User: A proline in a surface loop marks the binding site on this target, a polyketide cyclase from Streptosporangiaceae.

Target: MPELSTSVTVAAQPDAVWAFLRDFNGVGDWHPAMPSSVIEEGCEPDEVGAVRRYAMPDGTLLRERLTAFSDDDRRYSYAIVETTLPLREGSGTIAVDTAPPGGGATITWSVSFLCPPEAERHLEDFMRNVVFGTGMVVLGARFQ

Starting minibinder: KLEEIEEKIKEINKELAEELAEKQKGKSKEEQKKIKKEVVKKHGKAAKKYLDNLLEKGEITEKEFFELMLLFPFPLFPKAFQKLLKQ

Computed backbone of the complex, before any changes:
Amino acid sequence: MPELSTSVTVAAQPDAVWAFLRDFNGVGDWHPAMPSSVIEEGCEPDEVGAVRRYAMPDGTLLRERLTAFSDDDRRYSYAIVETTLPLREGSGTIAVDTAPPGGGATITWSVSFLCPPEAERHLEDFMRNVVFGTGMVVLGARFQ
Amino acid sequence: KLEEIEEKIKEINKELAEELAEKQKGKSKEEQKKIKKEVVKKHGKAAKKYLDNLLEKGEITEKEFFELMLLFPFPLFPKAFQKLLKQ
Repeated sequence: MPELSTSVTVAAQPDAVWAFLRDFNGVGDWHPAMPSSVIEEGCEPDEVGAVRRYAMPDGTLLRERLTAFSDDDRRYSYAIVETTLPLREGSGTIAVDTAPPGGGATITWSVSFLCPPEAERHLEDFMRNVVFGTGMVVLGARFQ
Repeated sequence: KLEEIEEKIKEINKELAEELAEKQKGKSKEEQKKIKKEVVKKHGKAAKKYLDNLLEKGEITEKEFFELMLLFPFPLFPKAFQKLLKQ
């Protein structure tokens, strides 16, 4: 079961970074690999239990439920509830911490998933090189 | 040879990410969505042209073509991934 994590340290203050990242429905606005999403059933994007659904033009489905949210801790977690991707289980956490020493912020994005063995290497490569490798560069450049 | 191609892809992805962050600075959420769509489309076309050329020249196999496509942030990832698993 792969568990992948990556971090980037930026000069912006943690509260400023978190104010941007706390929008569970906002990943598609900045992440190169993610399309736009909608929150189902009129929930708020900081409401535990809210589901974001990604609109894929090819009919691919990805629905993820917010499972934990804390402004005090500057983090949220989510889990896949339905997908047509070759994943059986999947979860993730986005966190913003104070960067020692001297201030700034460290952004950490972690994911864990179960998948068929034949898909594992390709999913790990995609997560490392695309999801983390482009997303974290965008955040690093954005919050220098 | 694959290492060189993978390093080129990492450079392309880095350029994409840096351009996106720079162009989105100070923009509204609606403008940021438009900018992302344009930047990703531009780099996606260039990346696909690069991989198509490598495949046509016989420098990569069809399986490698789909594996390398998974290293780009394209909206067509699910289709490419499904094709790779069928091979």

How does the binder sit?

Model: Its first two helices flank that proline, the target's P32, while its last helix lies against target P86, H122 and F126. All structures and effects here are computed predictions, with no lab measurement behind them. Each candidate is compared with the incumbent, the best design so far, and substitutions always refer to the binder.

User: What's the binding outcome of K25Y?

Model: A predicted reduction. This loop lysine only grazes target A141, R142 and Q144, and tyrosine finds no lasting contact. Such marginal contacts hardly explain the drop.

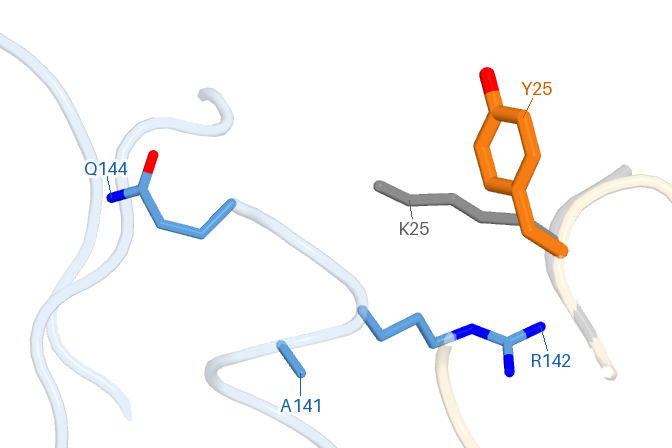
K25Y near target A141, R142 and Q144, with the old side chain gray, the new one orange and target residues blue. Throughout, dashed lines are the polar contacts of just the one model drawn; a bond that most other predictions lack is treated as absent in the text.

User: Do K10A and F77P make it bind better?

Model: No, predicted binding is worse. K10 in helix 1 only brushes target N129, but F77 in helix 4 rests against target F126. Neither replacement keeps a steady contact, and binder F81 loses target H122. Removing the aromatic ring is the likelier cause, though it isn't isolated.

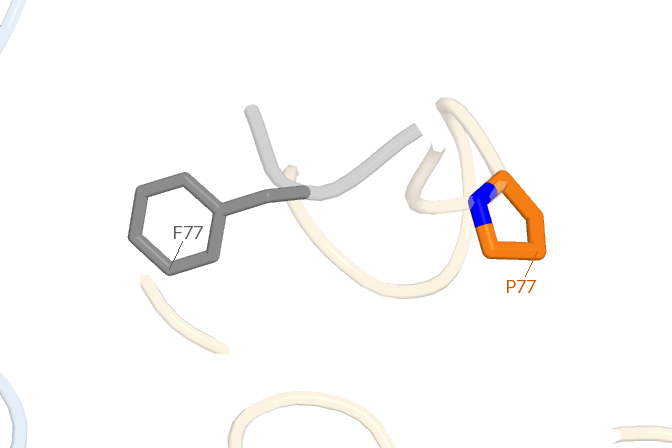
F77P, with the old binder laid onto the new pose and no target residue close enough to draw.

User: Would ordering L16F give me a better binder?

Model: No, an equivalent one is predicted. Both side chains meet target P32 from helix 1, while binder V40 loses that proline. Extra bulk seems to add nothing.

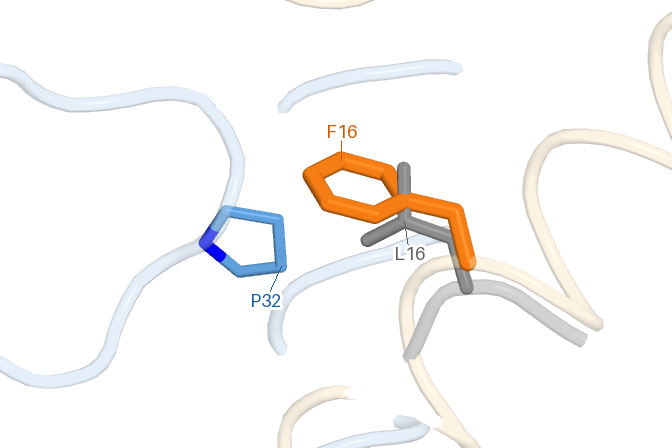
L16F beside target P32.

User: What do L20M and L84H do?

Model: They bring no meaningful predicted shift. Position 20 in helix 1 trades target P32 for V138. In helix 4, histidine stays against target H122 and adds a hydrogen bond, but binder Q24 loses its bond to the target's D29 backbone. Gains and losses may cancel.

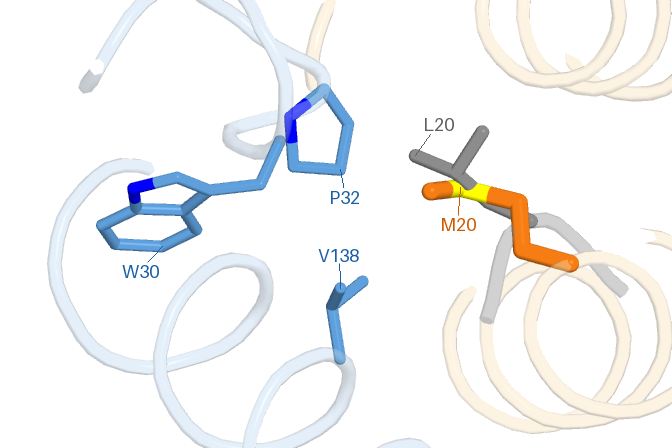
L20M among target W30, P32 and V138.

User: Does K29Q improve binding?

Model: No, predicted binding stays about the same. Salt bridges from helix 2 to target D23 and D29 give way to a hydrogen bond with D29, so this charge appears dispensable.

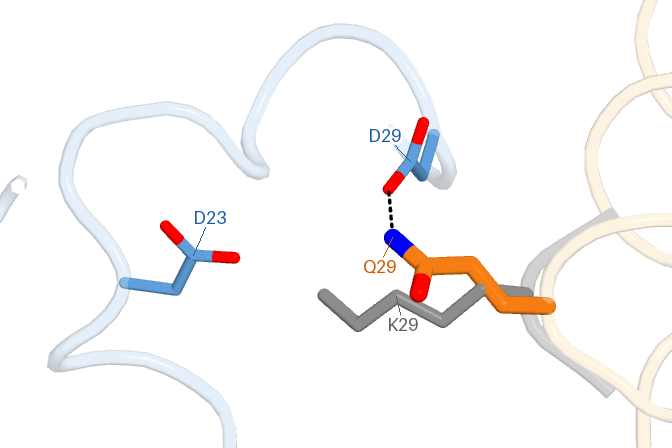
K29Q near target D23 and D29.

User: Would F81G be a better binder to order?

Model: No, a worse one is predicted. F81 nestles among target P86, A119, H122 and L123, and glycine reaches none of them. It probably leaves a hydrophobic gap and may also loosen helix 4.

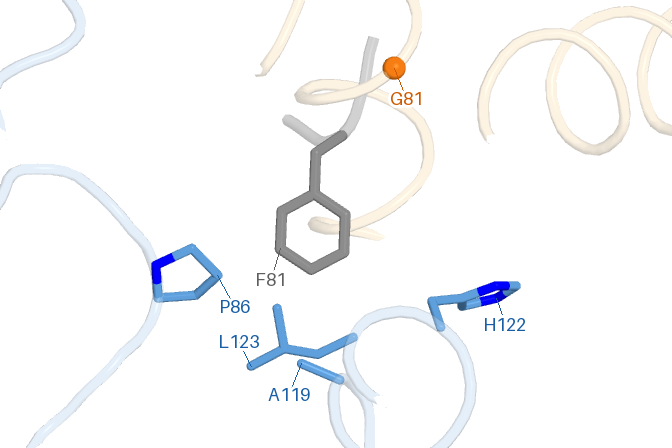
F81G facing target P86, A119, H122 and L123.

User: What's the outcome of K14E, K33R and K36D?

Model: A large predicted reduction, with no reliable placement of the binder, so the new contacts are unknown. In the incumbent, K14 skims target V137, K33 pairs with target D29, and K36 in helix 2 hydrogen-bonds to the backbone of target G28, H31 and M34. Aspartate cannot donate those bonds, making K36D the main suspect among the three.

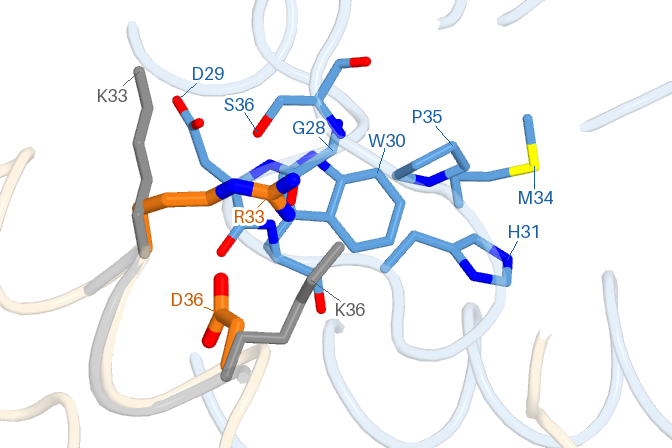
K36D and K33R laid onto the earlier pose, near target G28, D29, H31 and M34.

User: Do L20I and F81L help binding?

Model: Yes, predicted binding goes up, and this becomes the incumbent. Isoleucine keeps target P32 and adds V138, while leucine retains target P86, H122 and L123 but loses A119. Spanning two hydrophobic surfaces from position 20 is a plausible benefit, though the substitutions aren't separated.

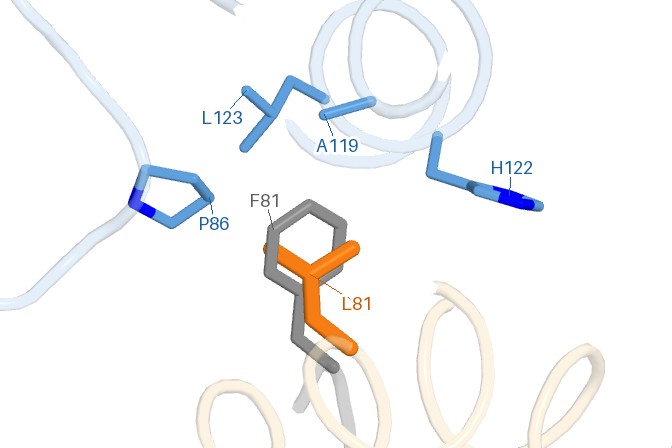
F81L among target P86, A119, H122 and L123.

User: Would adding E18L give me a better binder?

Model: Yes, a better one is predicted, and it is carried forward. Glutamate in helix 1 scarcely reaches target V137, whereas leucine settles against it. A nonpolar side chain likely suits that valine better than a charge does.

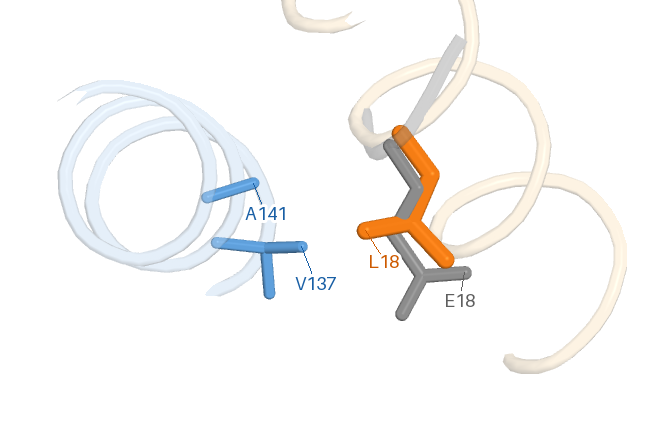
E18L near target V137 and A141.

User: What comes of A21I with P78H?

Model: A large predicted reduction. Isoleucine adds target R142 to alanine's V138 and A141, and histidine in helix 4 bonds to target D58 through the backbone and touches T84. Yet binder L16, A17 and Q24 lose contacts along helix 1. Bulk at position 21 may push that helix away, though P78H could contribute.

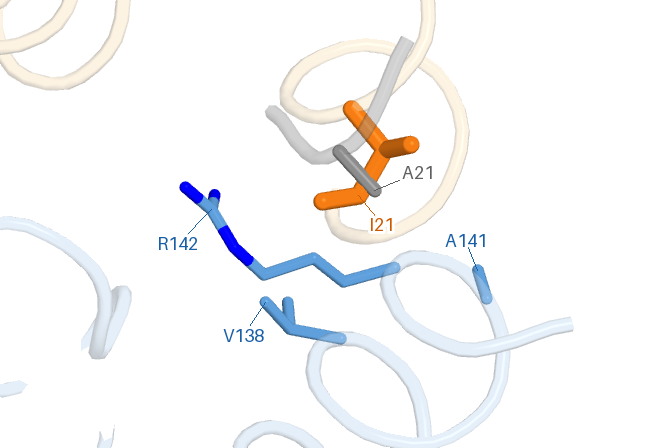
A21I against target V138, A141 and R142.

User: Do Q32M, P78A and L81F strengthen binding?

Model: No, it is predicted to stay about level. Methionine in helix 2 exchanges a hydrogen bond to target R142 for contact with target F20 and D29. Alanine makes a backbone bond to target D58, where proline only touched, and phenylalanine adds target L123. Binder Q24 also loses R142, perhaps offsetting the gains.

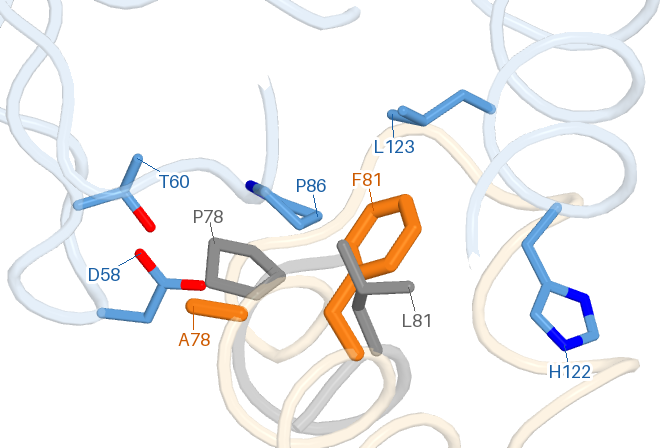
L81F and P78A near target D58, T60, P86, H122 and L123.

User: Would ordering N13R, L71S and F77E get me further?

Model: No, a far worse binder is predicted. Arginine in helix 1 keeps target T134 and adds a bond to the target's N129 backbone, and position 71 stays marginal. Glutamate abandons F77's contacts with target L123 and F126. A charge facing that hydrophobic patch probably hurts, although the blame can't be divided.

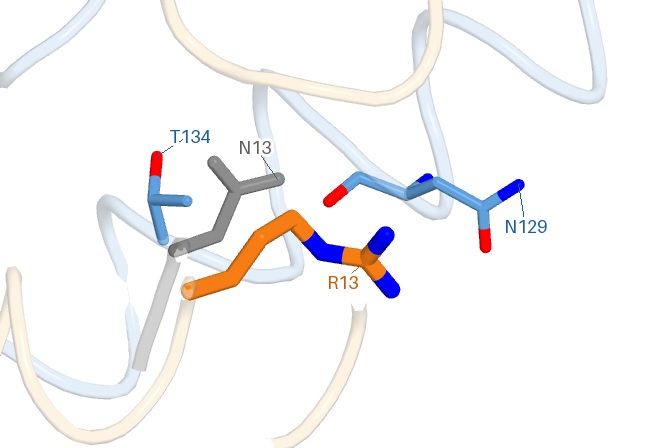
N13R beside target N129 and T134.

User: What's the outcome of Q32M alone?

Model: No meaningful predicted shift. Methionine again meets target F20 and D29, while the bonds from binder positions 24 and 32 to target R142 disappear. The new packing seems to make up for them.

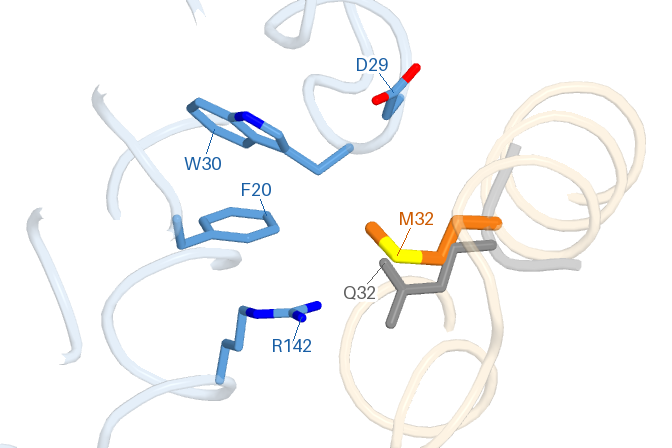
Q32M among target F20, D29, W30 and R142.

User: Does K14Q make it bind better?

Model: No, predicted binding is about the same. Both residues only skim target V137, consistent with a peripheral position on helix 1.

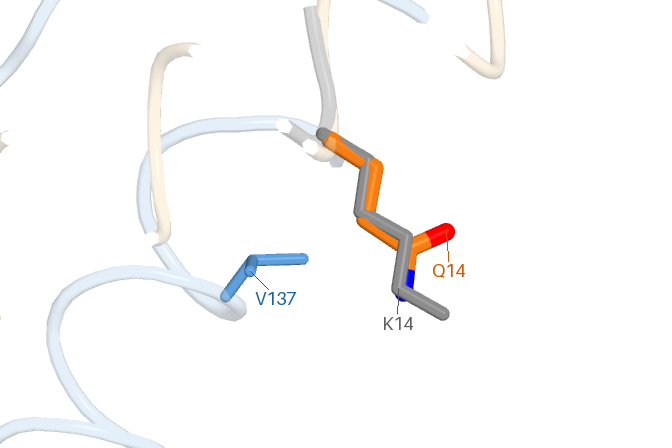
K14Q near target V137.

User: Would K29L be a better order?

Model: No, it is predicted to be equivalent. The salt bridge to target D23 goes, and leucine just brushes target D29. As with glutamine here, the charge seems unneeded, perhaps because exposed ion pairs compete with water.

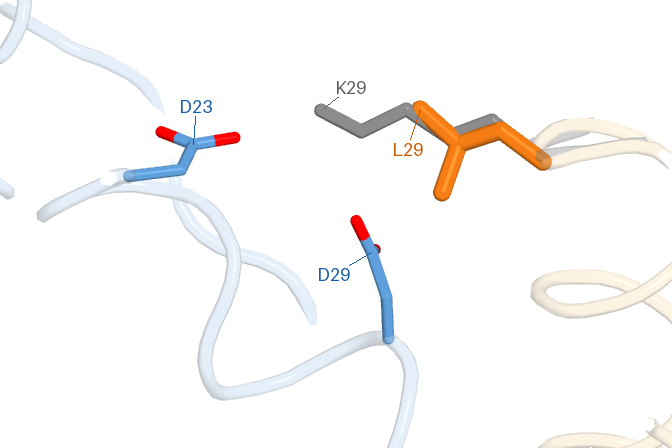
K29L near target D23 and D29.

User: What happens with Q24D, K36S and F77L?

Model: A large predicted reduction. Aspartate forms a salt bridge with target R142 but loses glutamine's bond to the target's D29 backbone. Leucine keeps target F126 but not L123. Serine is too short for lysine's backbone bonds and only grazes target H31 and P32. This again implicates K36 without isolating it.

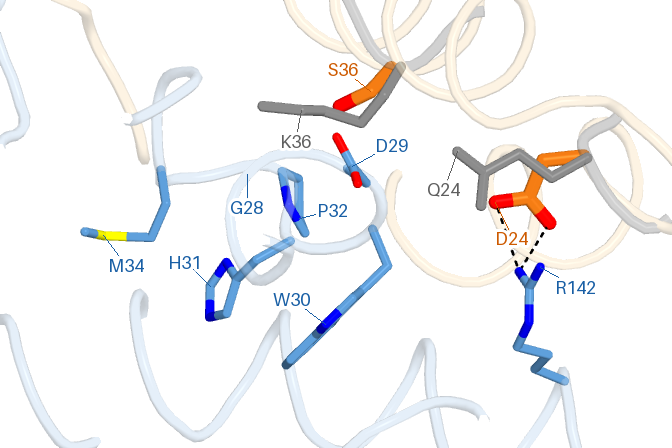
K36S and Q24D near target G28, D29, H31, P32, M34 and R142.

User: Do K29L, Q32M and F77M improve binding?

Model: No, the prediction barely moves. L29 gives up target D23 and leans on D29, while M32 swaps target R142 for F20. M77 keeps target F126 and trades L123 for the target's L85, suggesting that a flexible hydrophobic chain can stand in for the ring.

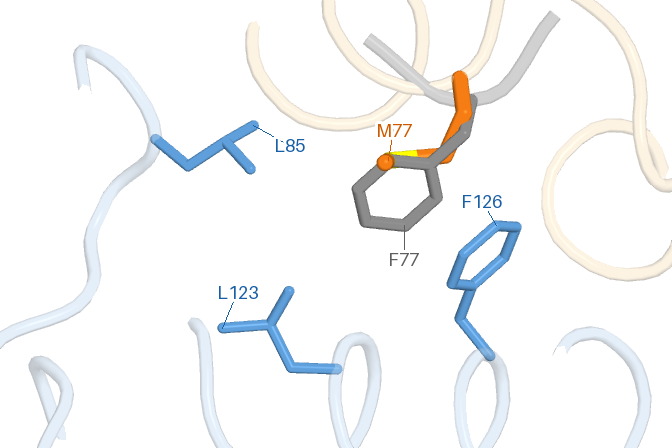
F77M among target L85, L123 and F126.

User: Would ordering F72H, L76Q and L81F give me a better binder?

Model: Yes, a better one is predicted, and it becomes the incumbent. Phenylalanine keeps target P86 and H122 and adds L123 and F126. In the loop before helix 4, position 72 stays marginal near target V130, and position 76 has no steady contact either way. L81F brought no net gain in an earlier combination, so the polar loop residues may matter, though their contacts don't show how.

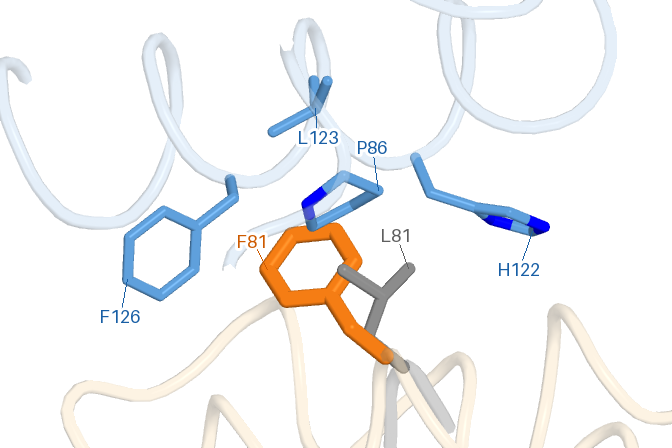
L81F among target P86, H122, L123 and F126.

User: What's the binding outcome of P75S?

Model: A large predicted reduction. This loop proline only brushes target P57, and serine makes no lasting contact. However, binder F77 loses target M56 and F81 loses target F126, so proline's rigidity may help position helix 4.

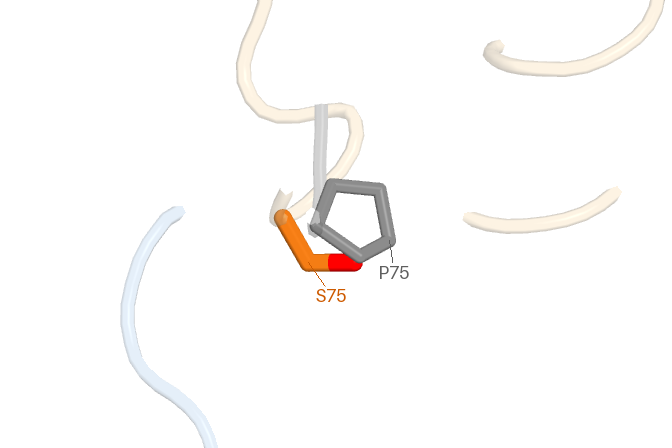
P75S, with no target residue close enough to draw.

User: Which design comes out best, and what does this target want?

Model: The best carries E18L, L20I, F72H and L76Q, with F81 restored. It is predicted to bind far better than the start, with a confidently modelled interface.

Final design: KLEEIEEKIKEINKELALEIAEKQKGKSKEEQKKIKKEVVKKHGKAAKKYLDNLLEKGEITEKEFFELMLLHPFPQFPKAFQKLLKQ

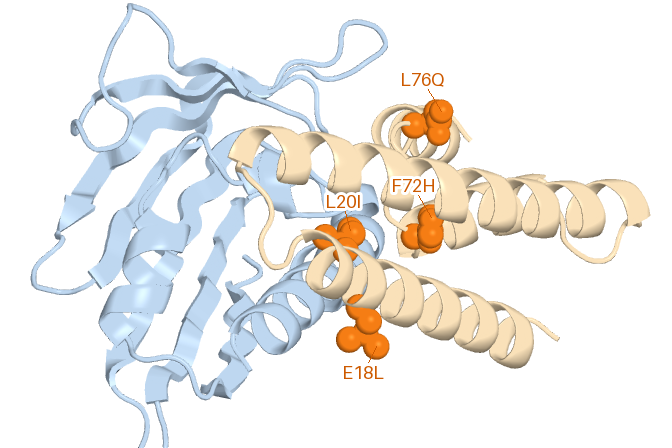
The final complex, with the target pale blue, the binder pale orange and side chains that differ from the start as orange spheres.

The predictions favor a nonpolar face on helix 1, with L18 against target V137, I20 spanning target P32 and V138, and probably a small residue at 21. On helix 2, they favor K36 donating hydrogen bonds to the target's loop backbone, while positions 29 and 32 are tolerant. Helix 4 does best with sizable hydrophobic residues at 77 and 81, covering the patch around target P86, L123 and F126. The loop leading into it favors P75, which also contributes little direct contact, and accepts polar residues at 72 and 76.

Avoid glycine at 81, serine at 75 and tyrosine at 25, each of which lowers predicted binding alone. Short or acidic residues at 36, proline or glutamate at 77, and A21I with P78H also look unfavorable, though that evidence comes only from combined substitutions.